# Variants of a minibinder against a bacterial methylated-DNA--protein-cysteine methyltransferase

The target was a bacterial methylated-DNA--protein-cysteine methyltransferase.

Target sequence: MIAISHYESPLGTVLLAAKEKSLIGLRITPQTADLSKYHEPIEEQPQNPVLLAAKSRLDRYFAGEKPSINELPLNPIGNKFSQTVRNLLKTIPYGKTTSYGAIAQQVASIRGIKKMSAQAIGGAVGRNPIAIIIPCHRVIGKSGALVGYTGGLDLKIALLQHESNTSTPGSPSNGHPQPPPANFPGLSKKLS

Starting binder: PPRKRLRIKVRGRGRPFPVERLLDFLRRLLSSKPNLGLSLDVNEDGTDVDLVAIAEGIDGDDVYAVQKFLYTDIDDGDFYDFFDELDDED

In silico complex, binder last:
């Protein structure tokens, strides 16, 4: 049994999914959610304790707080490679970024191999089923290029802008995301 | 150029692996390498594959291409565990 509920965010409707006592999905664009991998019935459960905790954490995130990633049990589906990548993503601090190449070097070291493809890392990052909490949006190209994001680059820009605005002195404290400063290379200030 | 051994292991976790797609890819990728040899061991259910490619001049760019193929082209659903290792043939 997979429990789902929707959360209204500044970036649009978010789909949340839980199984047993763990969060298994968070999608800012619900249409991109793929729960078919679980081969289980799906049920709306707006009072599910895991989903309520996830909604509370999202409230705090969009209010500018920096909730600990360990507050919720997470159990996303994936193979060993994807889970290794996600564990590295969890280490990227709020308001900071890293590159696909840097993650590739870390994966190579963990696996005891000489080299790991940054393109393979990009695939694993893009397949992250738990957006925001597992911070795949914090991975960018070496030159600062955004490269891609499931649901569109506008969402990635908005998340990075929110974290930048709430990490600087004098940033607005409202819950509505604003475009980031031009301190991210390759980032456009124009959101249409 | 030194002879290198590229080891590829696939664990399907109950899902059969399309091994012919991997073989076709490796033949194309490594077609210009001298003395290419491929050896293959597949379990009864077709879910687990141990493959060894041996040729002169296999390098890190070949490993990158294999990794990209396995993790993005063949397994876009995260169904398989893959392992790869390149070493000298000895």
């Amino acid at each position: 049994m997979i429990a789902i509920s929707h959360y209204e965010s500044p970036l649009g409707t978010v789909l949340l999914a839980a199984k047993e006592k763990s969060l298994i999905g968070l999608r800012i664009t619900p249409q991109t959610a793929d729960l078919s991998k679980y081969h289980e019935p799906i049920e709306e459960q707006p009072q599910n304790p895991v989903l309520l905790a996830a909604k509370s954490r999202l409230d705090r995130y969009f209010a500018g707080e920096k909730p600990s990633i360990n507050e919720l049990p997470l159990n996303p589906i994936g193979n060993k490679f994807s889970q290794t990548v996600r564990n590295l993503l969890k280490t990227i601090p709020y308001g900071k970024t890293t590159s696909y190449g840097a993650i590739a070097q870390q994966v190579a070291s963990i696996r005891g191999i000489k080299k790991m493809s940054a393109q393979a890392i990009g695939g694993a990052v893009g397949r992250n089923p738990i957006a925001i909490i597992i911070p795949c949006h914090r991975v960018i190209g070496k030159s600062g290029a955004l490269v891609g994001y499931t649901g569109g680059l506008d969402l990635k820009i908005a998340l990075l802008q929110h974290e930048s605005n709430t990490s600087t002195p004098g940033s607005p404290s409202n819950g509505h995301p604003q475009p980031p400063p031009a301190n991210f290379p390759g980032l456009s200030k124009k959101l249409s | 150029p030194p002879r290198k051994r590229l080891r590829i292991k696939v664990r399907g976790r109950g899902r059969p692996f399309p091994v012919e797609r991997l073989l076709d890819f490796l033949r194309r990728l490594l077609s210009s390498k001298p003395n290419l040899g491929l050896s293959l061991d597949v379990n009864e259910d077709g879910t687990d594959v141990d493959l060894v490619a041996i040729a002169e001049g296999i390098d890190g760019d070949d490993v990158y291409a294999v990794q990209k193929f396995l993790y993005t082209d063949i397994d876009d659903g995260d169904f398989y565990d893959f392992f790869d290792e390149l070493d000298d043939e000895d």

All structures and binding outcomes here were computed, and none was measured experimentally.

1. The first design put aspartate in place of Phe83, a strand residue that grazed the target's Arg111. Its predicted binding was stronger than that of the starting binder, making it the current lead. Asp83 formed a salt bridge with Arg111, which probably gained more from an opposite charge than from a glancing ring.

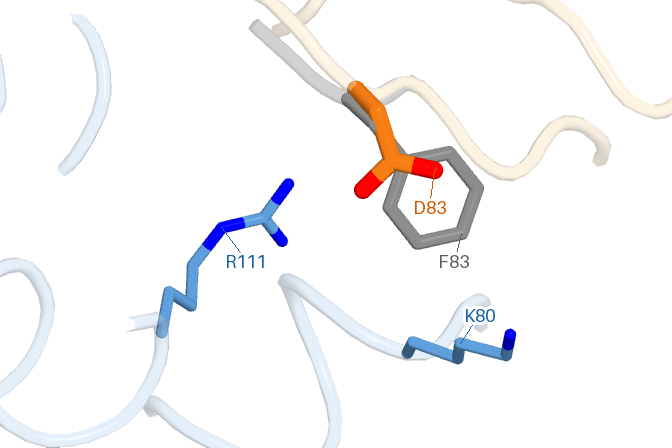
Aspartate (orange) in place of Phe83 (gray), with the target's Lys80 and Arg111 in blue. Throughout, dashed lines are the polar contacts of just the one model drawn; the text follows the consensus of the predictions, so the two can differ.

2. Valine went in place of Gly77, a loop residue in faint contact with the target's Lys37 and Arg127. Versus the current lead, this variant was predicted to be much the weaker binder. It could not be placed reliably; perhaps the loop needed glycine's backbone freedom.

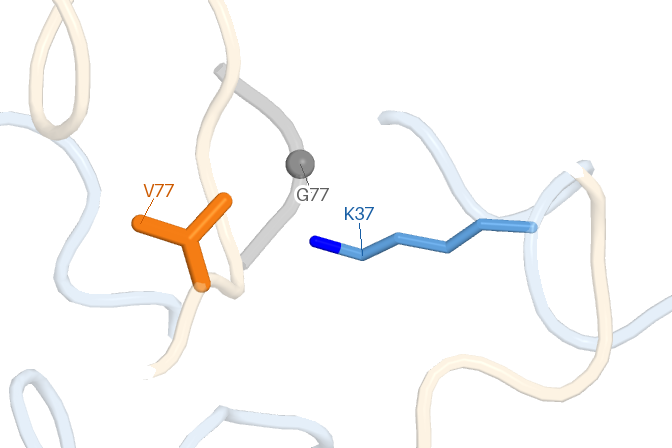
Valine in place of Gly77, overlaid on the earlier pose beside target Lys37.

3. Leucine replaced Tyr80, a loop residue whose backbone hydrogen-bonded to the target's Asn79. With leucine, the modelled binder appeared to hold far less tightly. Its pose was uncertain, and the old backbone contact did not explain why the side chain mattered.

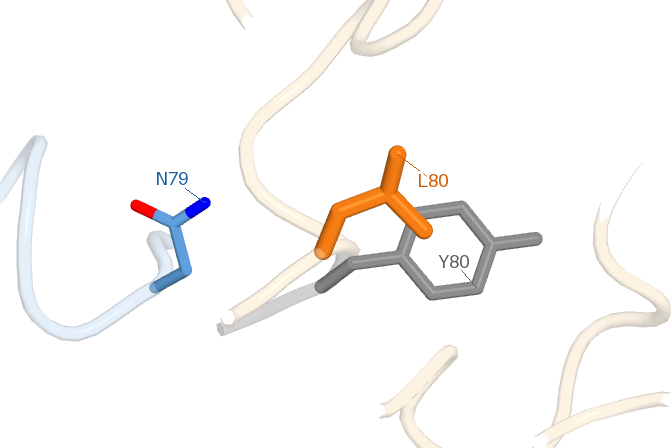
Leucine in place of Tyr80, with target Asn79.

4. This design carried leucine in place of helix residue Lys68, which lay against the target's Gln119, and tyrosine in place of strand residue Asp81, which touched target Lys80 and hydrogen-bonded to its backbone. Computed binding was far weaker than the current lead's. No dependable pose emerged, and losing either charged side chain could have been responsible.

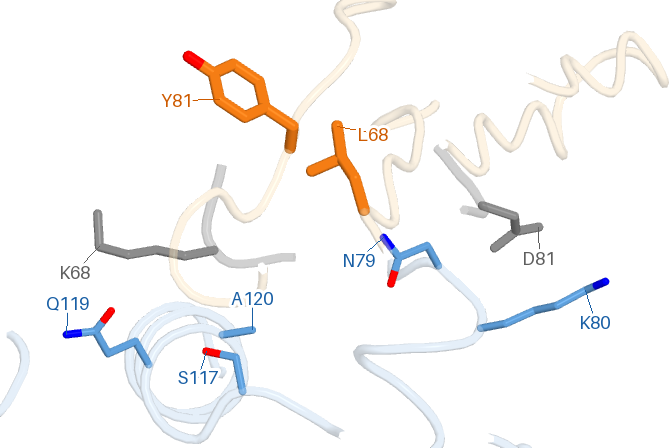
Leucine in place of Lys68 and tyrosine in place of Asp81, overlaid on the earlier pose near target Lys80 and Gln119.

5. Valine took the place of Tyr64, a helix residue resting on the target's Lys115, Met116 and Ser117. Against the current lead, it was predicted to be much the stronger binder, and it was kept. Val64 still touched Lys115 and Ser117. The binder's Gln67 stopped packing against Ser117, while its Asp61 gained a salt bridge to Lys115. The smaller side chain may have let the helix settle better against this target loop.

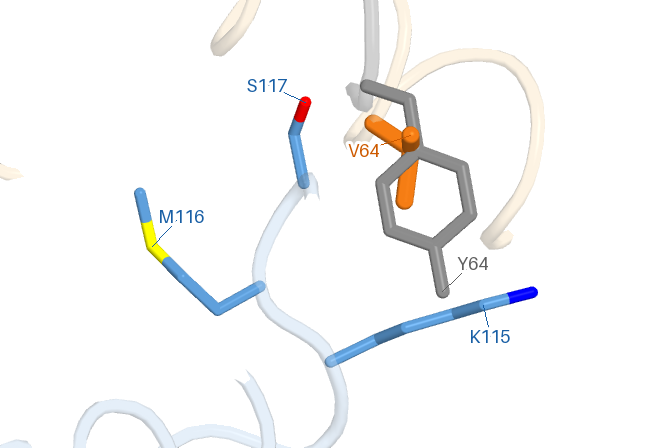
Valine in place of Tyr64, with target Lys115, Met116 and Ser117.

6. Glutamate replaced Gln67, which reached from the helix to touch target Met116 and hydrogen-bond to the backbone of Lys115 and Ser117. With glutamate, the binder was expected to bind far less tightly. Glu67 traded those hydrogen bonds for a salt bridge to target Arg111, which lost its bonds to the binder's Tyr71, Phe82 and Asp83. The carboxylate, lacking the amide's hydrogen-bond donor, apparently diverted the arginine.

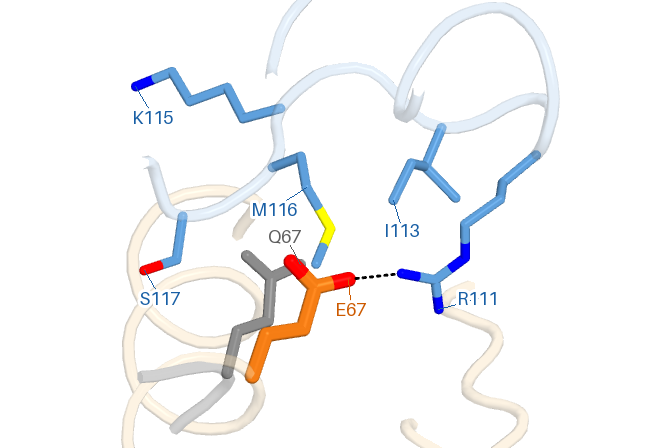
Glutamate in place of Gln67, with target Arg111, Lys115, Met116 and Ser117.

7. Serine went in place of Val64, which contacted the target's Lys115 and Ser117, and threonine in place of Phe79, a loop residue without lasting target contact. Predicted binding fell far below the current lead's. Ser64 kept only Ser117, and Thr79 brushed target Asn79. Lost packing at 64 or a less supported loop might have accounted for it.

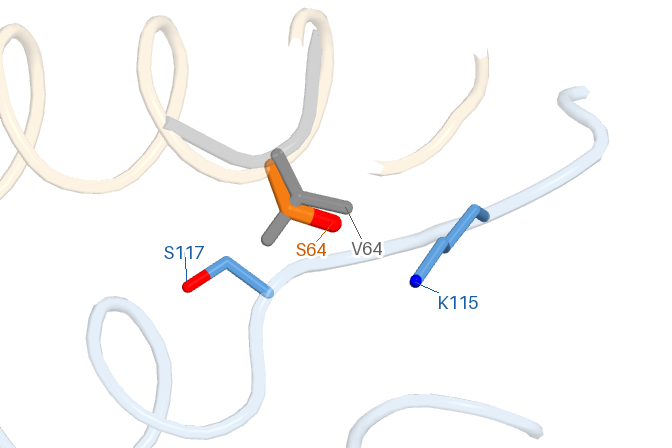
Serine in place of Val64, with target Lys115 and Ser117.

8. Phenylalanine replaced Tyr71, and leucine replaced Asp81, the partner of target Lys80's backbone. From the helix, Tyr71 had nestled against the target's Phe81, Met116 and Ala120, hydrogen-bonding to Arg111 and, through its backbone, Arg127. Versus the current lead, this was modelled as a far weaker binder. Its placement was unreliable; both changes removed hydrogen-bonding groups, and either could have mattered.

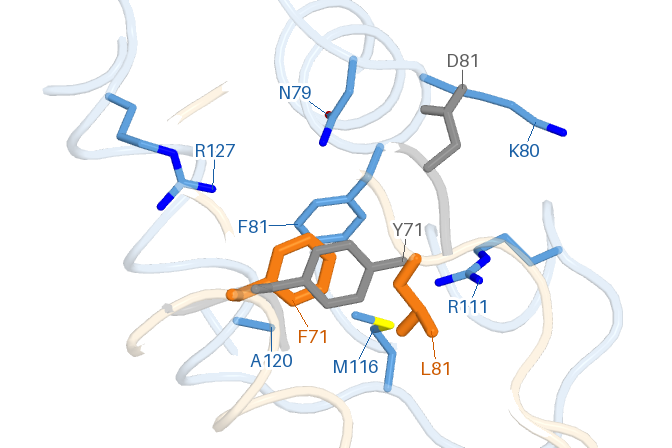
Phenylalanine in place of Tyr71 and leucine in place of Asp81, overlaid on the earlier pose near target Lys80, Phe81 and Arg111.

9. Valine went in place of Gln67, which bonded to the target backbone at Lys115 and Ser117, and glutamine in place of Lys68, which touched target Gln119. With both, the binder appeared in the prediction to bind much less tightly. No convincing pose resulted. Valine could not supply the amide's hydrogen bonds, a plausible cause, though not an isolated one.

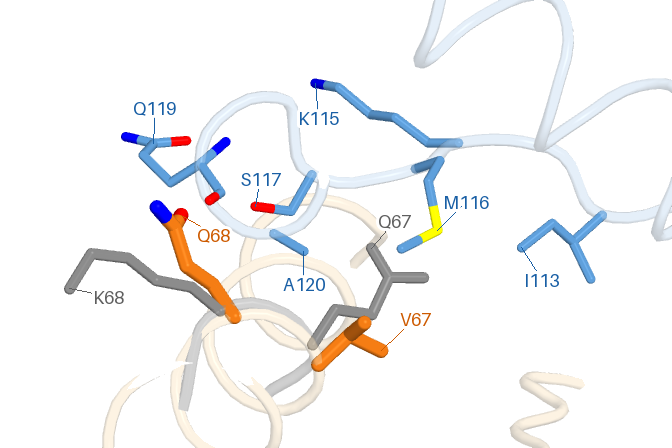
Valine in place of Gln67 and glutamine in place of Lys68, overlaid on the earlier pose near target Lys115, Ser117 and Gln119.

10. Glutamate replaced both Arg13, a loop residue leaning on the target's Asn79, and the terminal Asp90, which had no regular partner. Computed binding was weaker than the current lead's. Neither glutamate held a target contact, so the loss at Asn79 was a possible explanation.

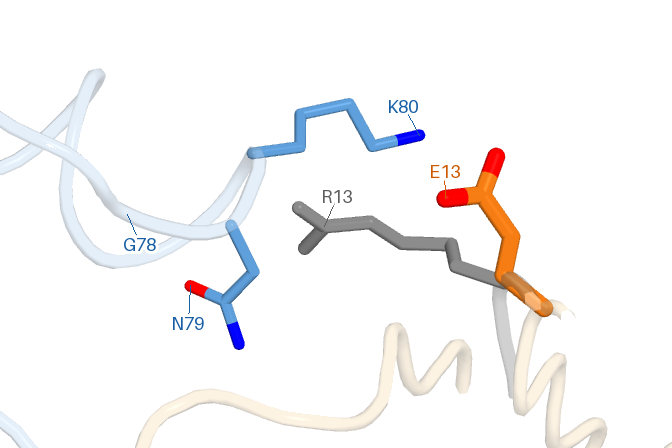
Glutamate in place of Arg13, with target Gly78, Asn79 and Lys80.

11. Glutamine took the place of Tyr80, whose backbone bonded to target Asn79. Against the current lead, the variant was predicted to be far weaker. That bond survived, but neighbouring contacts shifted: the binder's Gly77 gained bonds to target Asn79 and Ser82, its Asp78 left those residues for target Lys37, and its Arg13 lost Asn79. Taken with the leucine result, this suggested that the aromatic ring helped shape the loop.

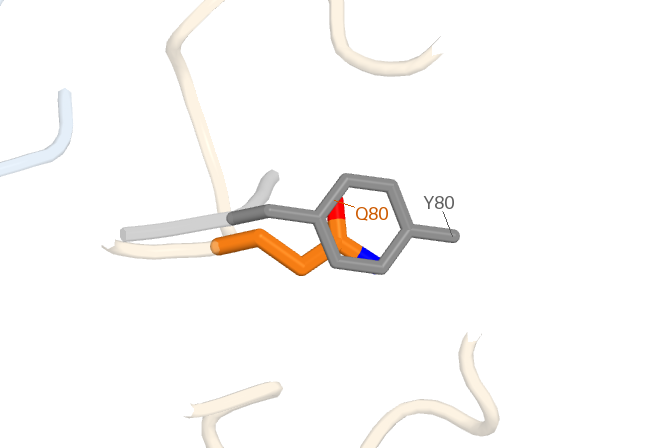
Glutamine in place of Tyr80, with no target residue near enough to draw.

12. This design had glutamine in place of Val64, which touched the target's Lys115 and Ser117, and leucine in place of Lys68, which touched its Gln119. With these, the binder was expected to hold far less tightly. Both positions kept their partners, but the binder's Asp83 lost its bridge to target Arg111, for reasons the local contacts left unclear.

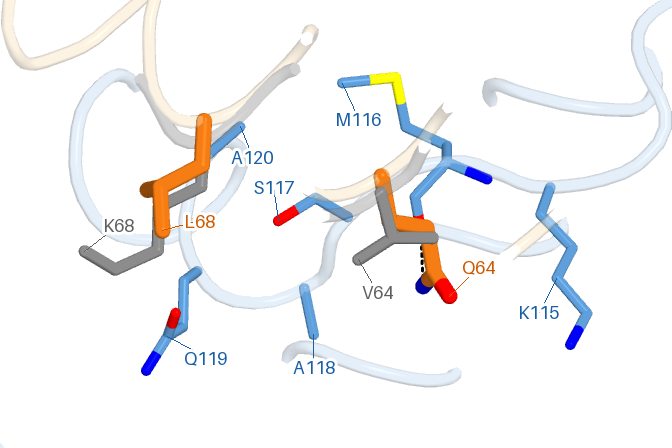
Glutamine in place of Val64 and leucine in place of Lys68, with target Lys115, Ser117 and Gln119.

13. Isoleucine replaced loop residue Asp76, which skimmed target Arg127, and glutamate replaced Asp81, which bonded to target Lys80's backbone. Predicted binding was far weaker than the current lead's. The pose was unresolved; a disturbed loop or an overlong acid at 81 were both conceivable.

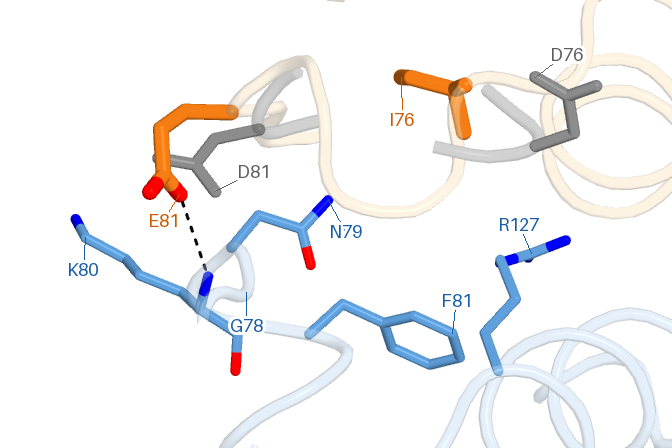
Isoleucine in place of Asp76 and glutamate in place of Asp81, with target Lys80 and Arg127.

14. Aspartate went in place of Gly60, a helix residue with no persistent target contact, and glutamate in place of Asp78. That loop aspartate had touched the target's Gly78 and Asn79, hydrogen-bonded to Ser82 and formed salt bridges with Arg86 and Arg127. Versus the current lead, this was computed to be the stronger binder, and both changes were kept. Asp60 reached target Lys114 and Lys115, while Glu78 retained the polar bonds but released Gly78 and Asn79. Either the added helix contact or the longer acid may have helped.

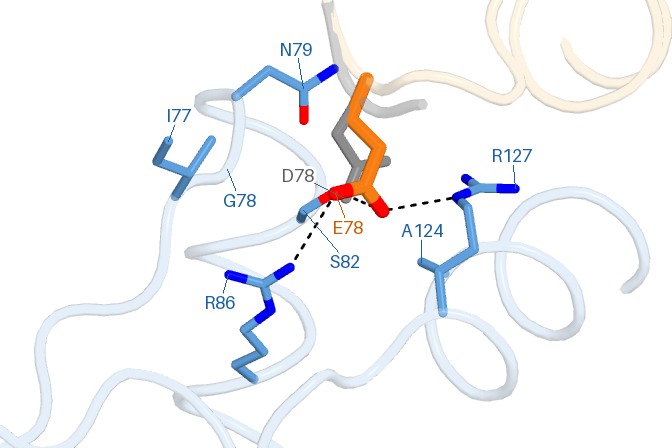
Glutamate in place of Asp78, with target Ser82, Arg86 and Arg127.

15. Tryptophan replaced Asp60, which lay against target Lys114 and Lys115, and phenylalanine replaced strand residue Asp84, which grazed target Arg111 and Ile113. With both, the modelled binder appeared to bind more tightly, and it became the current lead. Trp60 added Ile113 to the lysine contacts, while Phe84 stayed peripheral. The indole's broad surface was a likely contributor, though it was never tested alone.

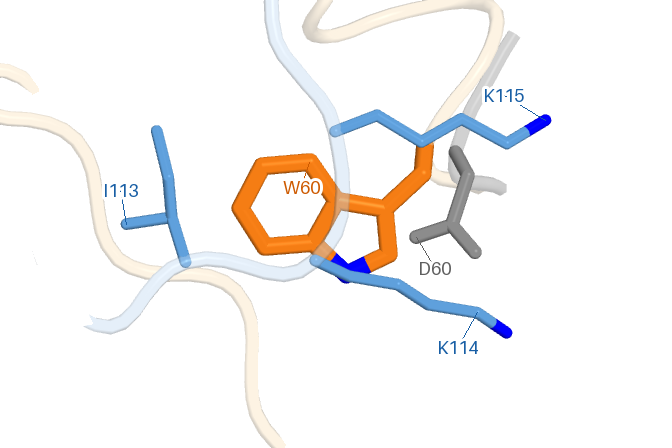
Tryptophan in place of Asp60, with target Ile113, Lys114 and Lys115.

16. Arginine went in place of Tyr71, which sat against the target's Phe81, Met116 and Ala120 and bonded to Arg111. Its predicted binding was far weaker than the current lead's. No trustworthy pose was found; a positive charge probably suited neither that nonpolar patch nor the nearby arginine.

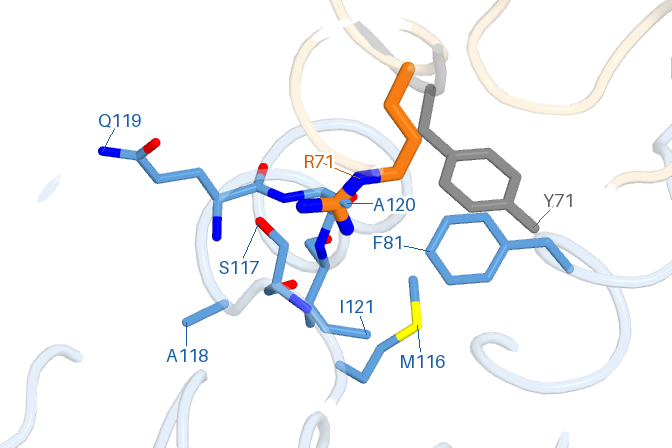
Arginine in place of Tyr71, overlaid on the earlier pose near target Phe81, Met116 and Ala120.

17. Aspartate replaced strand residue Phe82, whose backbone bonded to target Arg111. Against the current lead, this was expected to be much the weaker binder. Asp82 kept that bond and formed a salt bridge with Arg111, but neighbouring Asp83 lost its own, and the binder's Asp76 came against target Arg127. The adjacent acids may have competed, or the ring may have steadied the strand.

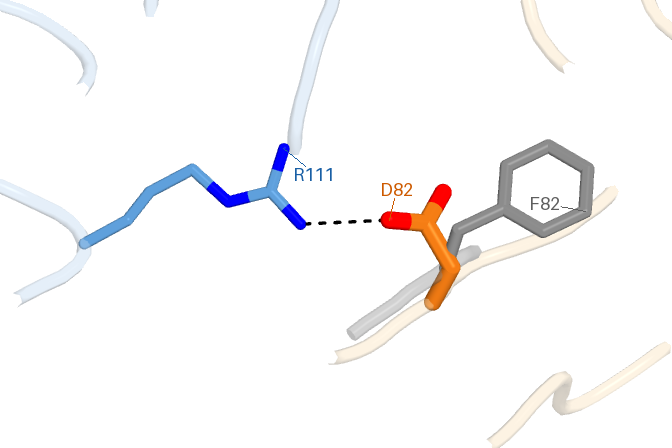
Aspartate in place of Phe82, with target Arg111.

18. Leucine went in place of Val64, which contacted target Lys115 and Ser117, and valine in place of Phe82, whose backbone held target Arg111. With these, the binder was predicted to bind less tightly than the current lead. Val82 kept the backbone bond. Leu64 also reached target Met116, but the bridge from binder Asp61 to Lys115 disappeared. This echoed Tyr64 and hinted at excess bulk, although losing Phe82 could also have contributed.

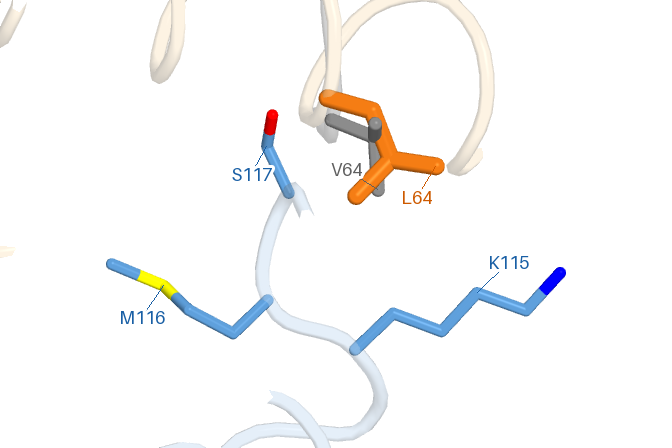
Leucine in place of Val64, with target Lys115, Met116 and Ser117.

The best overall was design 15, carrying Trp60, Val64, Glu78, Asp83 and Phe84. It was predicted to bind far more strongly than the start, with a confidently modelled interface.

Final binder: PPRKRLRIKVRGRGRPFPVERLLDFLRRLLSSKPNLGLSLDVNEDGTDVDLVAIAEGIDWDDVVAVQKFLYTDIDDGEFYDFDFELDDED

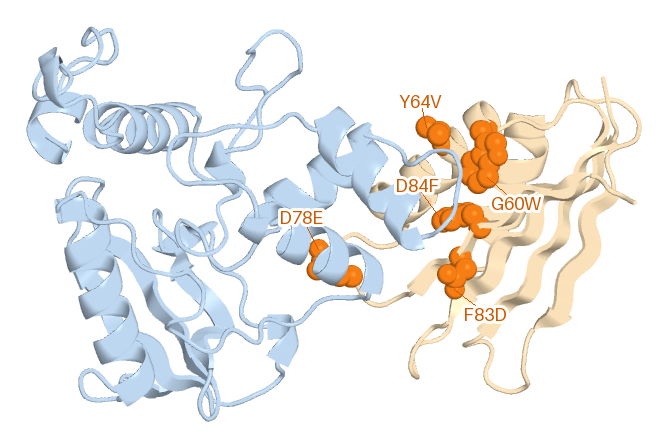
The final complex, with the target pale blue, the binder pale orange and side chains differing from the start as orange spheres.

Along the target's Ile113 to Ser117 loop, the predictions favored a binder helix with compact valine at 64, aspartate at 61 facing Lys115, a neutral amide at 67 for the backbone and, less certainly, broad tryptophan at 60. Tyrosine at 71 suited the target's nonpolar Phe81, Met116 and Ala120 while also reaching Arg111. Acids were favored at particular sites: 83 for target Arg111, and 78 for target Ser82, Arg86 and Arg127. The binder's Gly77, Tyr80 and Phe82 bonded through their backbones, yet their identities seemed to matter, possibly for local shape. The predictions disfavored replacing them, adding rival acids at 67 or 82, or putting arginine at 71. They also leaned toward keeping the binder's Arg13, Lys68 and Asp81, although these were only ever changed alongside another residue.